# Substitutions in an antibody against an NlpC/P60 protein

The target was an NlpC/P60 family protein, or one domain of it, from an unclassified Roseivivax: MQWSDEWIGLRYAEGARGPHAFDCLGLFIALQKARHGREIPDPACSIQQAVRRRVVAGMKASGDWLPVDRPEAGDALLFRVGRHAVHVGYCLGPRLMLHTEREGPGSVIEDFTFEPWRARLNGVFRFNA

The starting binder was an antibody Fv: VH: EVQLVQSGAEVKKPGESLKISCKGSGYTLTVDHFHWVRQAPGQRLEWMGSIGLLYGETAYNQKFKDRFVFSLDTSVSTAYLQISSLKAEDTAVYYCARDHQSPLRYWGQGTTVTVSS VL: DIQMTQSPSSVSASVGDRVTITCSASQGDDDYLNWYQQKPGKAPKLLIYHADDLQSGVPSRFSGSGSGTDFTLTISSLQPEDFATYYCQYSTSDIGTFGGGTKLEIK

Computed backbone of the complex, before any changes:
């Protein structure tokens, strides 16, 4: 069985950090720790608030996450949803992500190369070890 | 920056074939697609279709699903438009473009094709 | 398939005028509605994307509005360099339909 099976169907909750519920940022942070041993600074807030507090900009400016053009497992997939909303997914490969959203069925694997996620993709970022 | 450079103008006779190249450079996400757009003299822009970078997946405007073939060579970041059995009404400027987040953000300079006997 | 109805087909206006151009799509989704400017002999240039987001480097006199199936491009104070043809477009990975275009002539 794929390791990702343990991470499917987890309940969505705004600001949640696990183990039984996550928002999109919480799930991304938990996966980085579980899969890579990475301790991502946790702003303890939604990704929308983290963007407003410039936490995401600070992480990019530190050089910890570098923009790349070809998605690979472990990458951050940053999405723009509507005019002002932000979303993050954990990359599983060239076309698949593991993510969760408020209006979804819990955490799921989706193909981000299809609409609407394709048009929403704002950038792909790789951890700079 | 992203740049798209197309092959040069073509003068052809009816019944012949041609292949237009569109070489891309600069930052590109693999989820983005190449698009082909036709503009006959004095006419509107016509979307012909697209080809995806990841698997070469194509979509054609139904008007252009005969005689028009899109292809991709990822090793040289180049998209191709092949037109067979050329007709006088194929006389047009052919643009390649690259999308990003829906809009066609980047455009080639256009390739003028003239088909006359 | 999607149909795009753009109007007017042409408009003649003076420098300083406010100009509006409309586009109606047979299927609505703001995220895929874009506007372009094309000058004679040149490739089109992106002006507005996602119905109302201004592309970087485009003057603020250009704006987009609308939702659902009805959209508008507005030039708030026409300048001499705005002489061009304008197109709306609905664009996804597998649809890229353009409106019929609006030729803007400056008196």

The site combined loops around Asp69, Arg83 and Arg95, a helix bearing Arg118, and a strand ending at Val124. Antibody residues carry H: or L: and are numbered sequentially along each chain; unprefixed residues are the target's. All structures and binding effects here were computed, not measured. Each step was compared with the parent, the best design up to then.

## Step 1: H:Thr28 and H:Leu29

Tyrosine in place of H:Thr28 and methionine in place of H:Leu29, both in CDR-H1, had a strongly unfavorable predicted effect on binding. The threonine had grazed Asp69, while the leucine had rested against Leu121 and Val124. The variant could not be placed reliably, leaving the cause unclear.

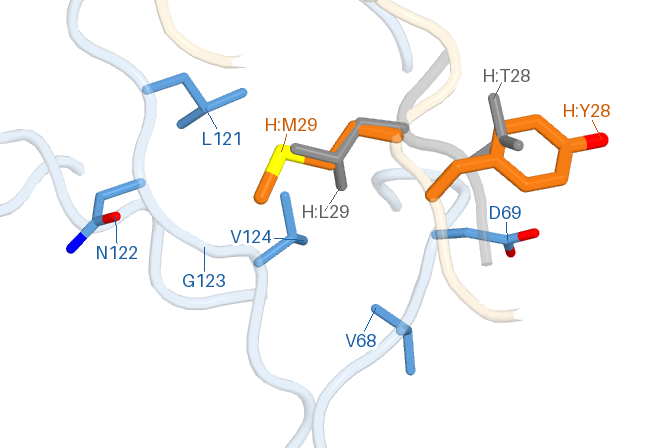
H:Tyr28 and H:Met29 near Asp69, Leu121 and Val124, with old side chains gray, new ones orange and target residues blue. Throughout, dashed lines are the polar contacts of just the one model drawn; only those that persist from model to model count as bonds in the text.

## Step 2: H:Tyr27 and L:Asp52

With lysine in place of H:Tyr27 (CDR-H1) and glutamate in place of L:Asp52 (CDR-L2), the variant behaved as an improved binder in the model. The tyrosine had lain against Val68 and Asp69; the lysine only brushed Pro67 and Asp69. Glutamate kept the salt bridge to Arg83 and also packed against it, plausibly through its longer reach. H:His33 gained contact with Arg118. This became the parent.

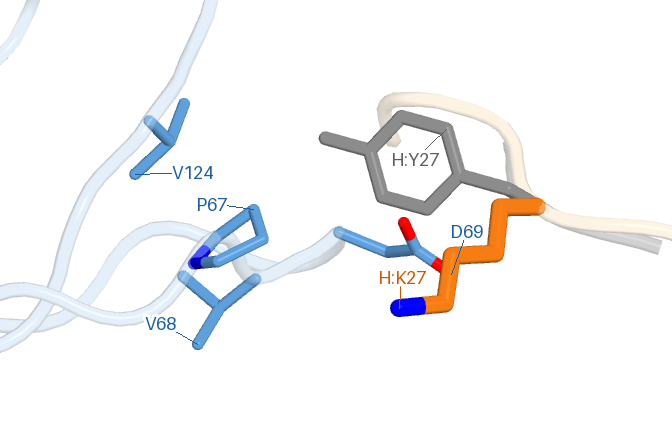
Lysine in place of H:Tyr27, near Pro67, Val68 and Asp69.

## Step 3: H:Asp32 and H:Tyr55

Glutamine in place of H:Asp32 (CDR-H1) with aspartate in place of H:Tyr55 (CDR-H2) was computed to favor binding. Position 32 hardly touched Arg118 either way. At 55, packing against Arg95 became a salt bridge, a likely but unisolated contributor. H:Thr28 gained a hydrogen bond to Asp69, and H:Lys27 now bonded to Val68's backbone and formed a salt bridge with Asp69. Both substitutions carried forward into the new parent.

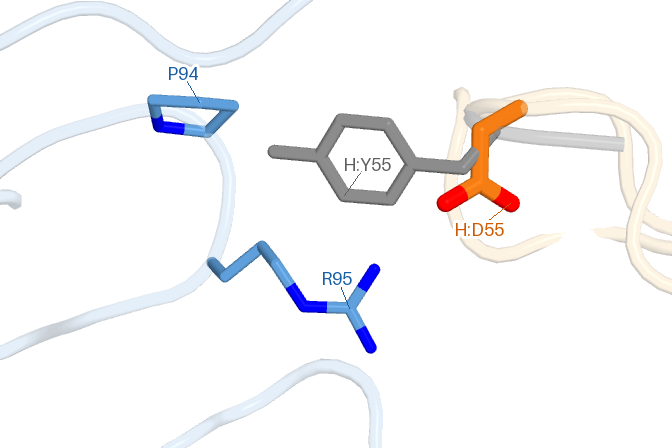
Aspartate in place of H:Tyr55, beside Pro94 and Arg95.

## Step 4: H:Leu29 and L:Glu52

With valine in place of H:Leu29 and histidine in place of L:Glu52, predicted binding went down sharply. The shorter valine lost leucine's packing on Gly123 and Val124. Histidine hydrogen-bonded to Arg83 but lacked the negative charge for a salt bridge. Either loss could have mattered, and the parent stayed.

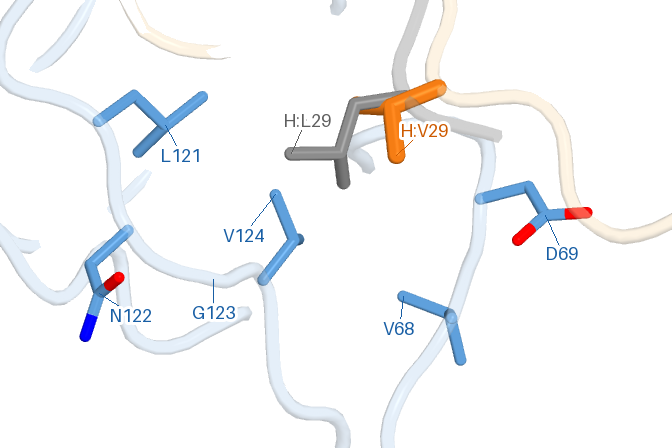
Valine in place of H:Leu29, near Asp69, Gly123 and Val124.

## Step 5: H:Thr30 and H:Glu57

Asparagine in place of H:Thr30 (CDR-H1) and glycine in place of H:Glu57 (CDR-H2) had a markedly unfavorable modelled effect. Asparagine preserved the backbone bond to Asp69 and packing on Arg70, and position 57 had no lasting contact in either form. H:Gln101 lost its bond to Arg120's backbone, but the contacts explained little of the drop.

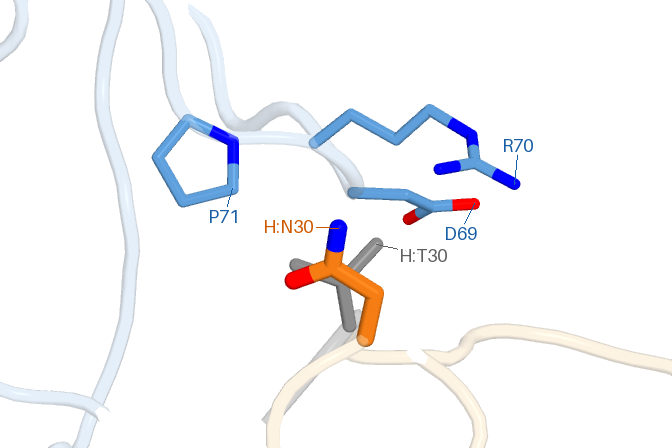
Asparagine in place of H:Thr30, beside Asp69, Arg70 and Pro71.

## Step 6: H:Asp99 and L:Glu52

The variant with glycine in place of H:Asp99 (CDR-H3) and glutamine in place of L:Glu52 was predicted to be a badly compromised binder. The original acids had paired with Arg118 and Arg83, respectively. No dependable complex emerged, perhaps because both charges were gone.

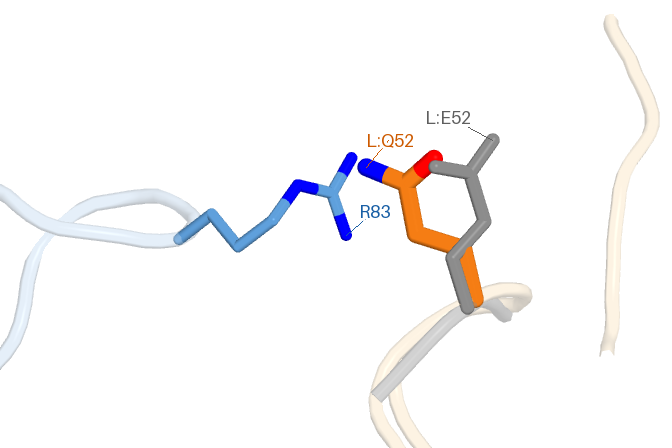
Glutamine in place of L:Glu52 near Arg83, with the variant laid onto the parent's pose.

## Step 7: H:Thr30 and L:Asp53

Tyrosine in place of H:Thr30 with glutamate in place of L:Asp53 (CDR-L2) was computed to be unfavorable for binding. Tyrosine kept threonine's contacts and reached Pro71 and Pro94, while the acid's salt bridge moved from Arg83 to Arg80. H:His100 lost contact with Asn122. Touching more of the target did not ensure a better design.

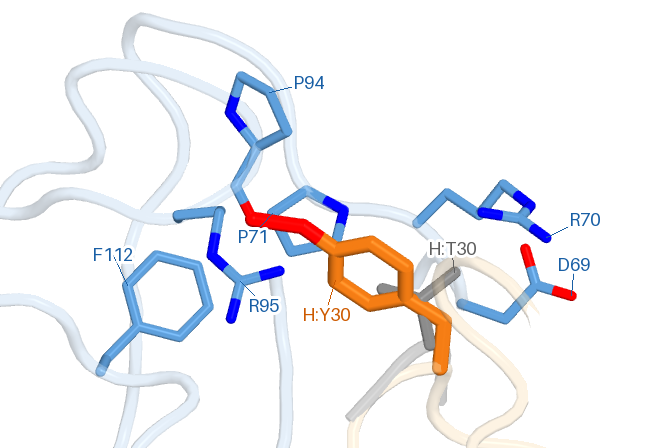
Tyrosine in place of H:Thr30, among Asp69, Arg70, Pro71 and Pro94.

## Step 8: L:Tyr32 and L:Glu52

With phenylalanine in place of L:Tyr32 (CDR-L1) and aspartate in place of L:Glu52, predicted binding fell. The ring still lay against Glu115 and Ala119, adding Pro116, and aspartate still paired with Arg83. The possible cost lay elsewhere: H:Gln101 lost its bonds to the backbone of Arg120 and Leu121.

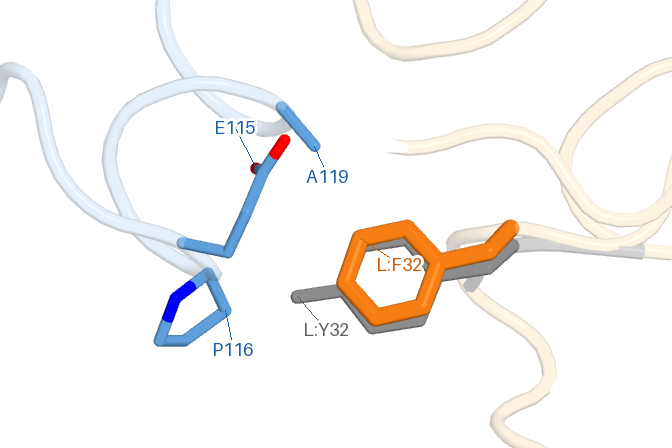
Phenylalanine in place of L:Tyr32, beside Glu115, Pro116 and Ala119.

## Step 9: H:Val31 and H:Leu54

Isoleucine in place of H:Val31 (CDR-H1) and tryptophan in place of H:Leu54 (CDR-H2) had a heavily unfavorable predicted effect. Isoleucine retained valine's contacts with Phe112, Arg118 and Leu121 but lost Thr113. Tryptophan merely skimmed Arg95, where leucine had packed. H:Gln101 again lost its backbone partners, suggesting that extra bulk disturbed the fit.

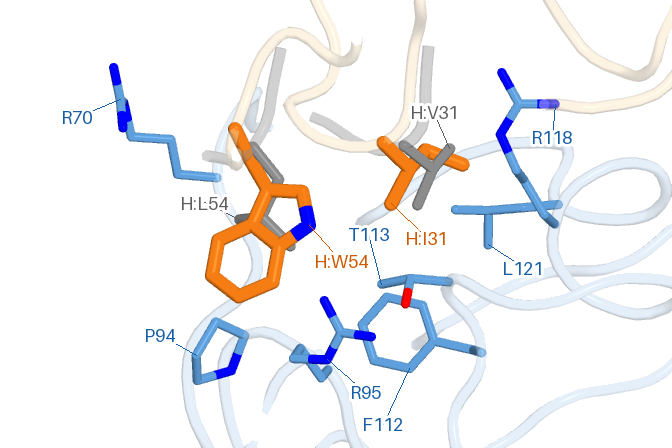
H:Ile31 and H:Trp54 near Arg95, Phe112, Thr113, Arg118 and Leu121.

## Step 10: H:Asp55 and L:Ser93

Serine in place of H:Asp55 and proline in place of L:Ser93 (CDR-L3) gave a compromised binder in the model. The Arg95 salt bridge became a hydrogen bond. Proline, which has no backbone NH, stayed against Arg118 but lost the backbone bond to Glu115. L:Tyr32 gained a bond to Glu115, apparently too little compensation.

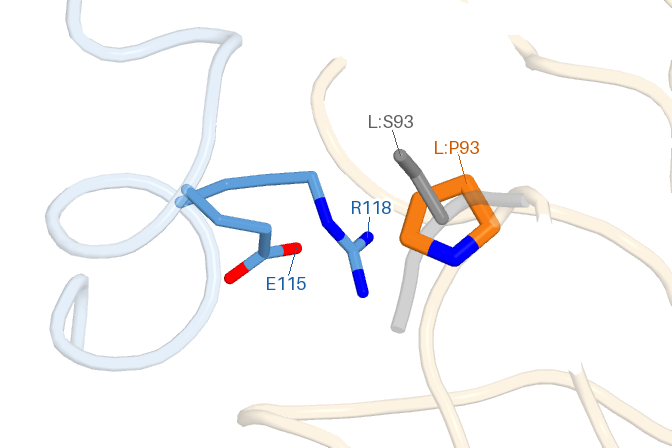
Proline in place of L:Ser93, beside Glu115 and Arg118.

## Step 11: H:Lys27 and H:Asp55

Tyrosine in place of both H:Lys27 and H:Asp55 was computed to be very unfavorable for binding. The restored rings packed against Asp69 and Arg95, respectively, but neither could form a salt bridge. H:Thr28 also lost its bond to Asp69. Complementary charge seemed to suit these spots better than aromatic surface.

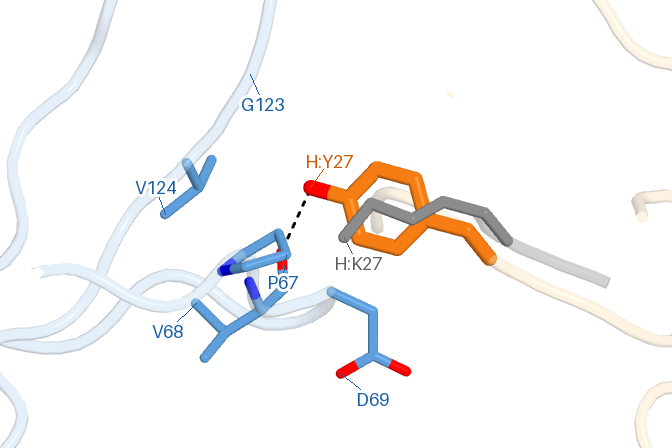
Tyrosine in place of H:Lys27, beside Pro67, Val68 and Asp69.

## Step 12: H:His100 and L:Tyr32

With proline in place of H:His100 (CDR-H3) and leucine in place of L:Tyr32, expected binding went down steeply. Histidine had rested on Asn122, and tyrosine on Glu115 and Ala119. Proline may have distorted the loop, or leucine fitted poorly, but the uncertain complex could not distinguish these possibilities.

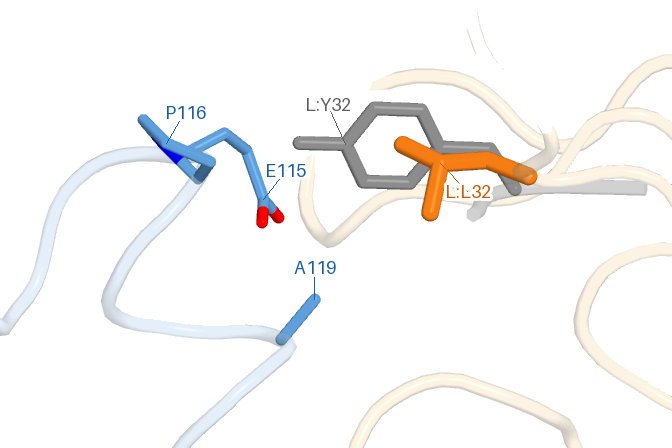
Leucine in place of L:Tyr32 near Glu115 and Ala119, with the variant laid onto the parent's pose.

## Step 13: H:Leu29 and L:Asp53

Phenylalanine in place of H:Leu29 and glycine in place of L:Asp53 had a strongly unfavorable computed effect. The ring lay against Asp69 instead of Gly123 and Val124, and glycine gave up the Arg83 salt bridge. H:Thr28 and H:Thr30 lost their bonds to Asp69, suggesting that CDR-H1 had shifted.

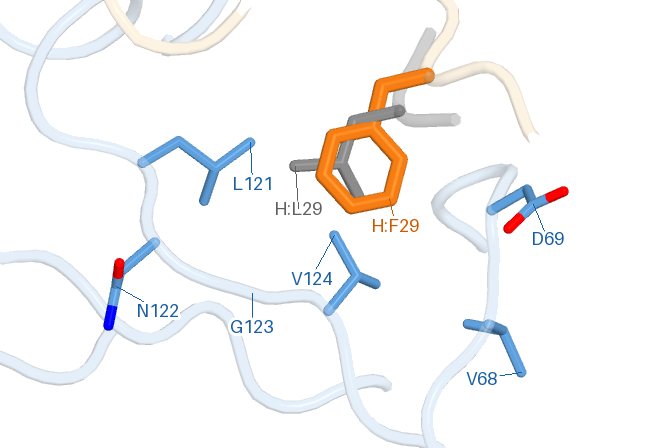
Phenylalanine in place of H:Leu29, near Asp69, Gly123 and Val124.

## Step 14: H:Gln32 and H:His100

With aspartate in place of H:Gln32 and phenylalanine in place of H:His100, the variant was predicted to be a much poorer binder. Position 32 still only grazed Arg118, and phenylalanine packed on Asn122 as histidine had. The damage may have been indirect, since H:Thr28 lost its bond to Asp69 and H:Gln101 its bonds to Arg120 and Leu121.

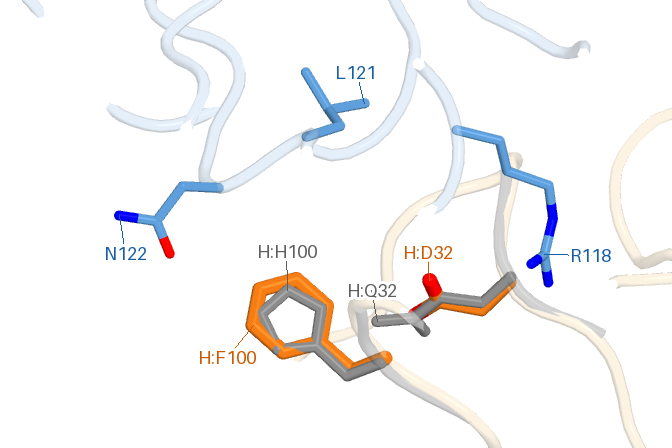
H:Asp32 and H:Phe100 near Arg118, Leu121 and Asn122.

## Step 15: H:Lys27 and L:Glu52

Tyrosine in place of H:Lys27 with aspartate in place of L:Glu52 was unfavorable for modelled binding. Tyrosine bonded to the backbones of Val68 and Val124 but forfeited the Asp69 salt bridge, and aspartate scarcely reached Arg83. Undoing step 2 thus supported that pair without separating its members.

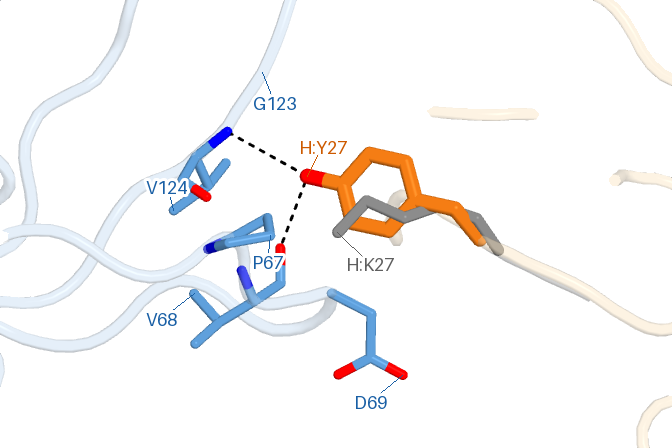
Tyrosine in place of H:Lys27, near Val68, Asp69 and Val124.

## Step 16: H:Ser102 and L:Glu52

With tyrosine in place of H:Ser102 (CDR-H3) and aspartate in place of L:Glu52, predicted binding plunged. Serine had just brushed Ala119, and glutamate had paired with Arg83. No trustworthy arrangement emerged. Other designs had docked with L:Asp52, so crowding by tyrosine was the likelier cause.

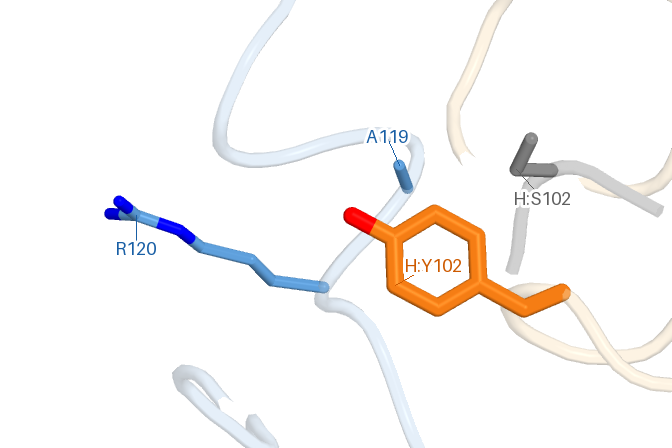
Tyrosine in place of H:Ser102, near Ala119 and Arg120.

## What the target wanted

The best design came from step 3 and carried H:Lys27, H:Gln32, H:Asp55 and L:Glu52. Its interface was modelled confidently, and its predicted binding was much better than the start's.

Its sequence was: VH: EVQLVQSGAEVKKPGESLKISCKGSGKTLTVQHFHWVRQAPGQRLEWMGSIGLLDGETAYNQKFKDRFVFSLDTSVSTAYLQISSLKAEDTAVYYCARDHQSPLRYWGQGTTVTVSS VL: DIQMTQSPSSVSASVGDRVTITCSASQGDDDYLNWYQQKPGKAPKLLIYHAEDLQSGVPSRFSGSGSGTDFTLTISSLQPEDFATYYCQYSTSDIGTFGGGTKLEIK

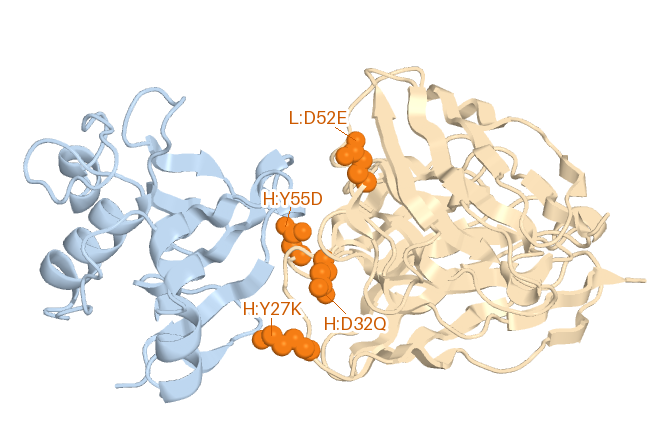
The final complex, with the target pale blue, the binder pale orange and side chains differing from the start as orange spheres.

Substitutions always came in pairs, so individual preferences remained inferences. The predictions favored acids facing the arginines: H:Asp55 at Arg95, H:Asp99 at Arg118, and L:Glu52 and L:Asp53 at Arg83. Asp69 suited a positive H:Lys27, supported by hydrogen bonds from H:Thr28 and the H:Thr30 backbone.

They also favored modest hydrophobic side chains, with H:Leu29 against Val124, H:Val31 against Phe112 and Leu121, and H:Leu54 against Arg95. Polar H:Gln101 bonded along Arg120 to Asn122, while L:Tyr32 and L:Ser93 held Glu115. The changes to avoid were neutralizing the paired charges, resizing those hydrophobic residues, and introducing proline or larger rings into CDR-H3.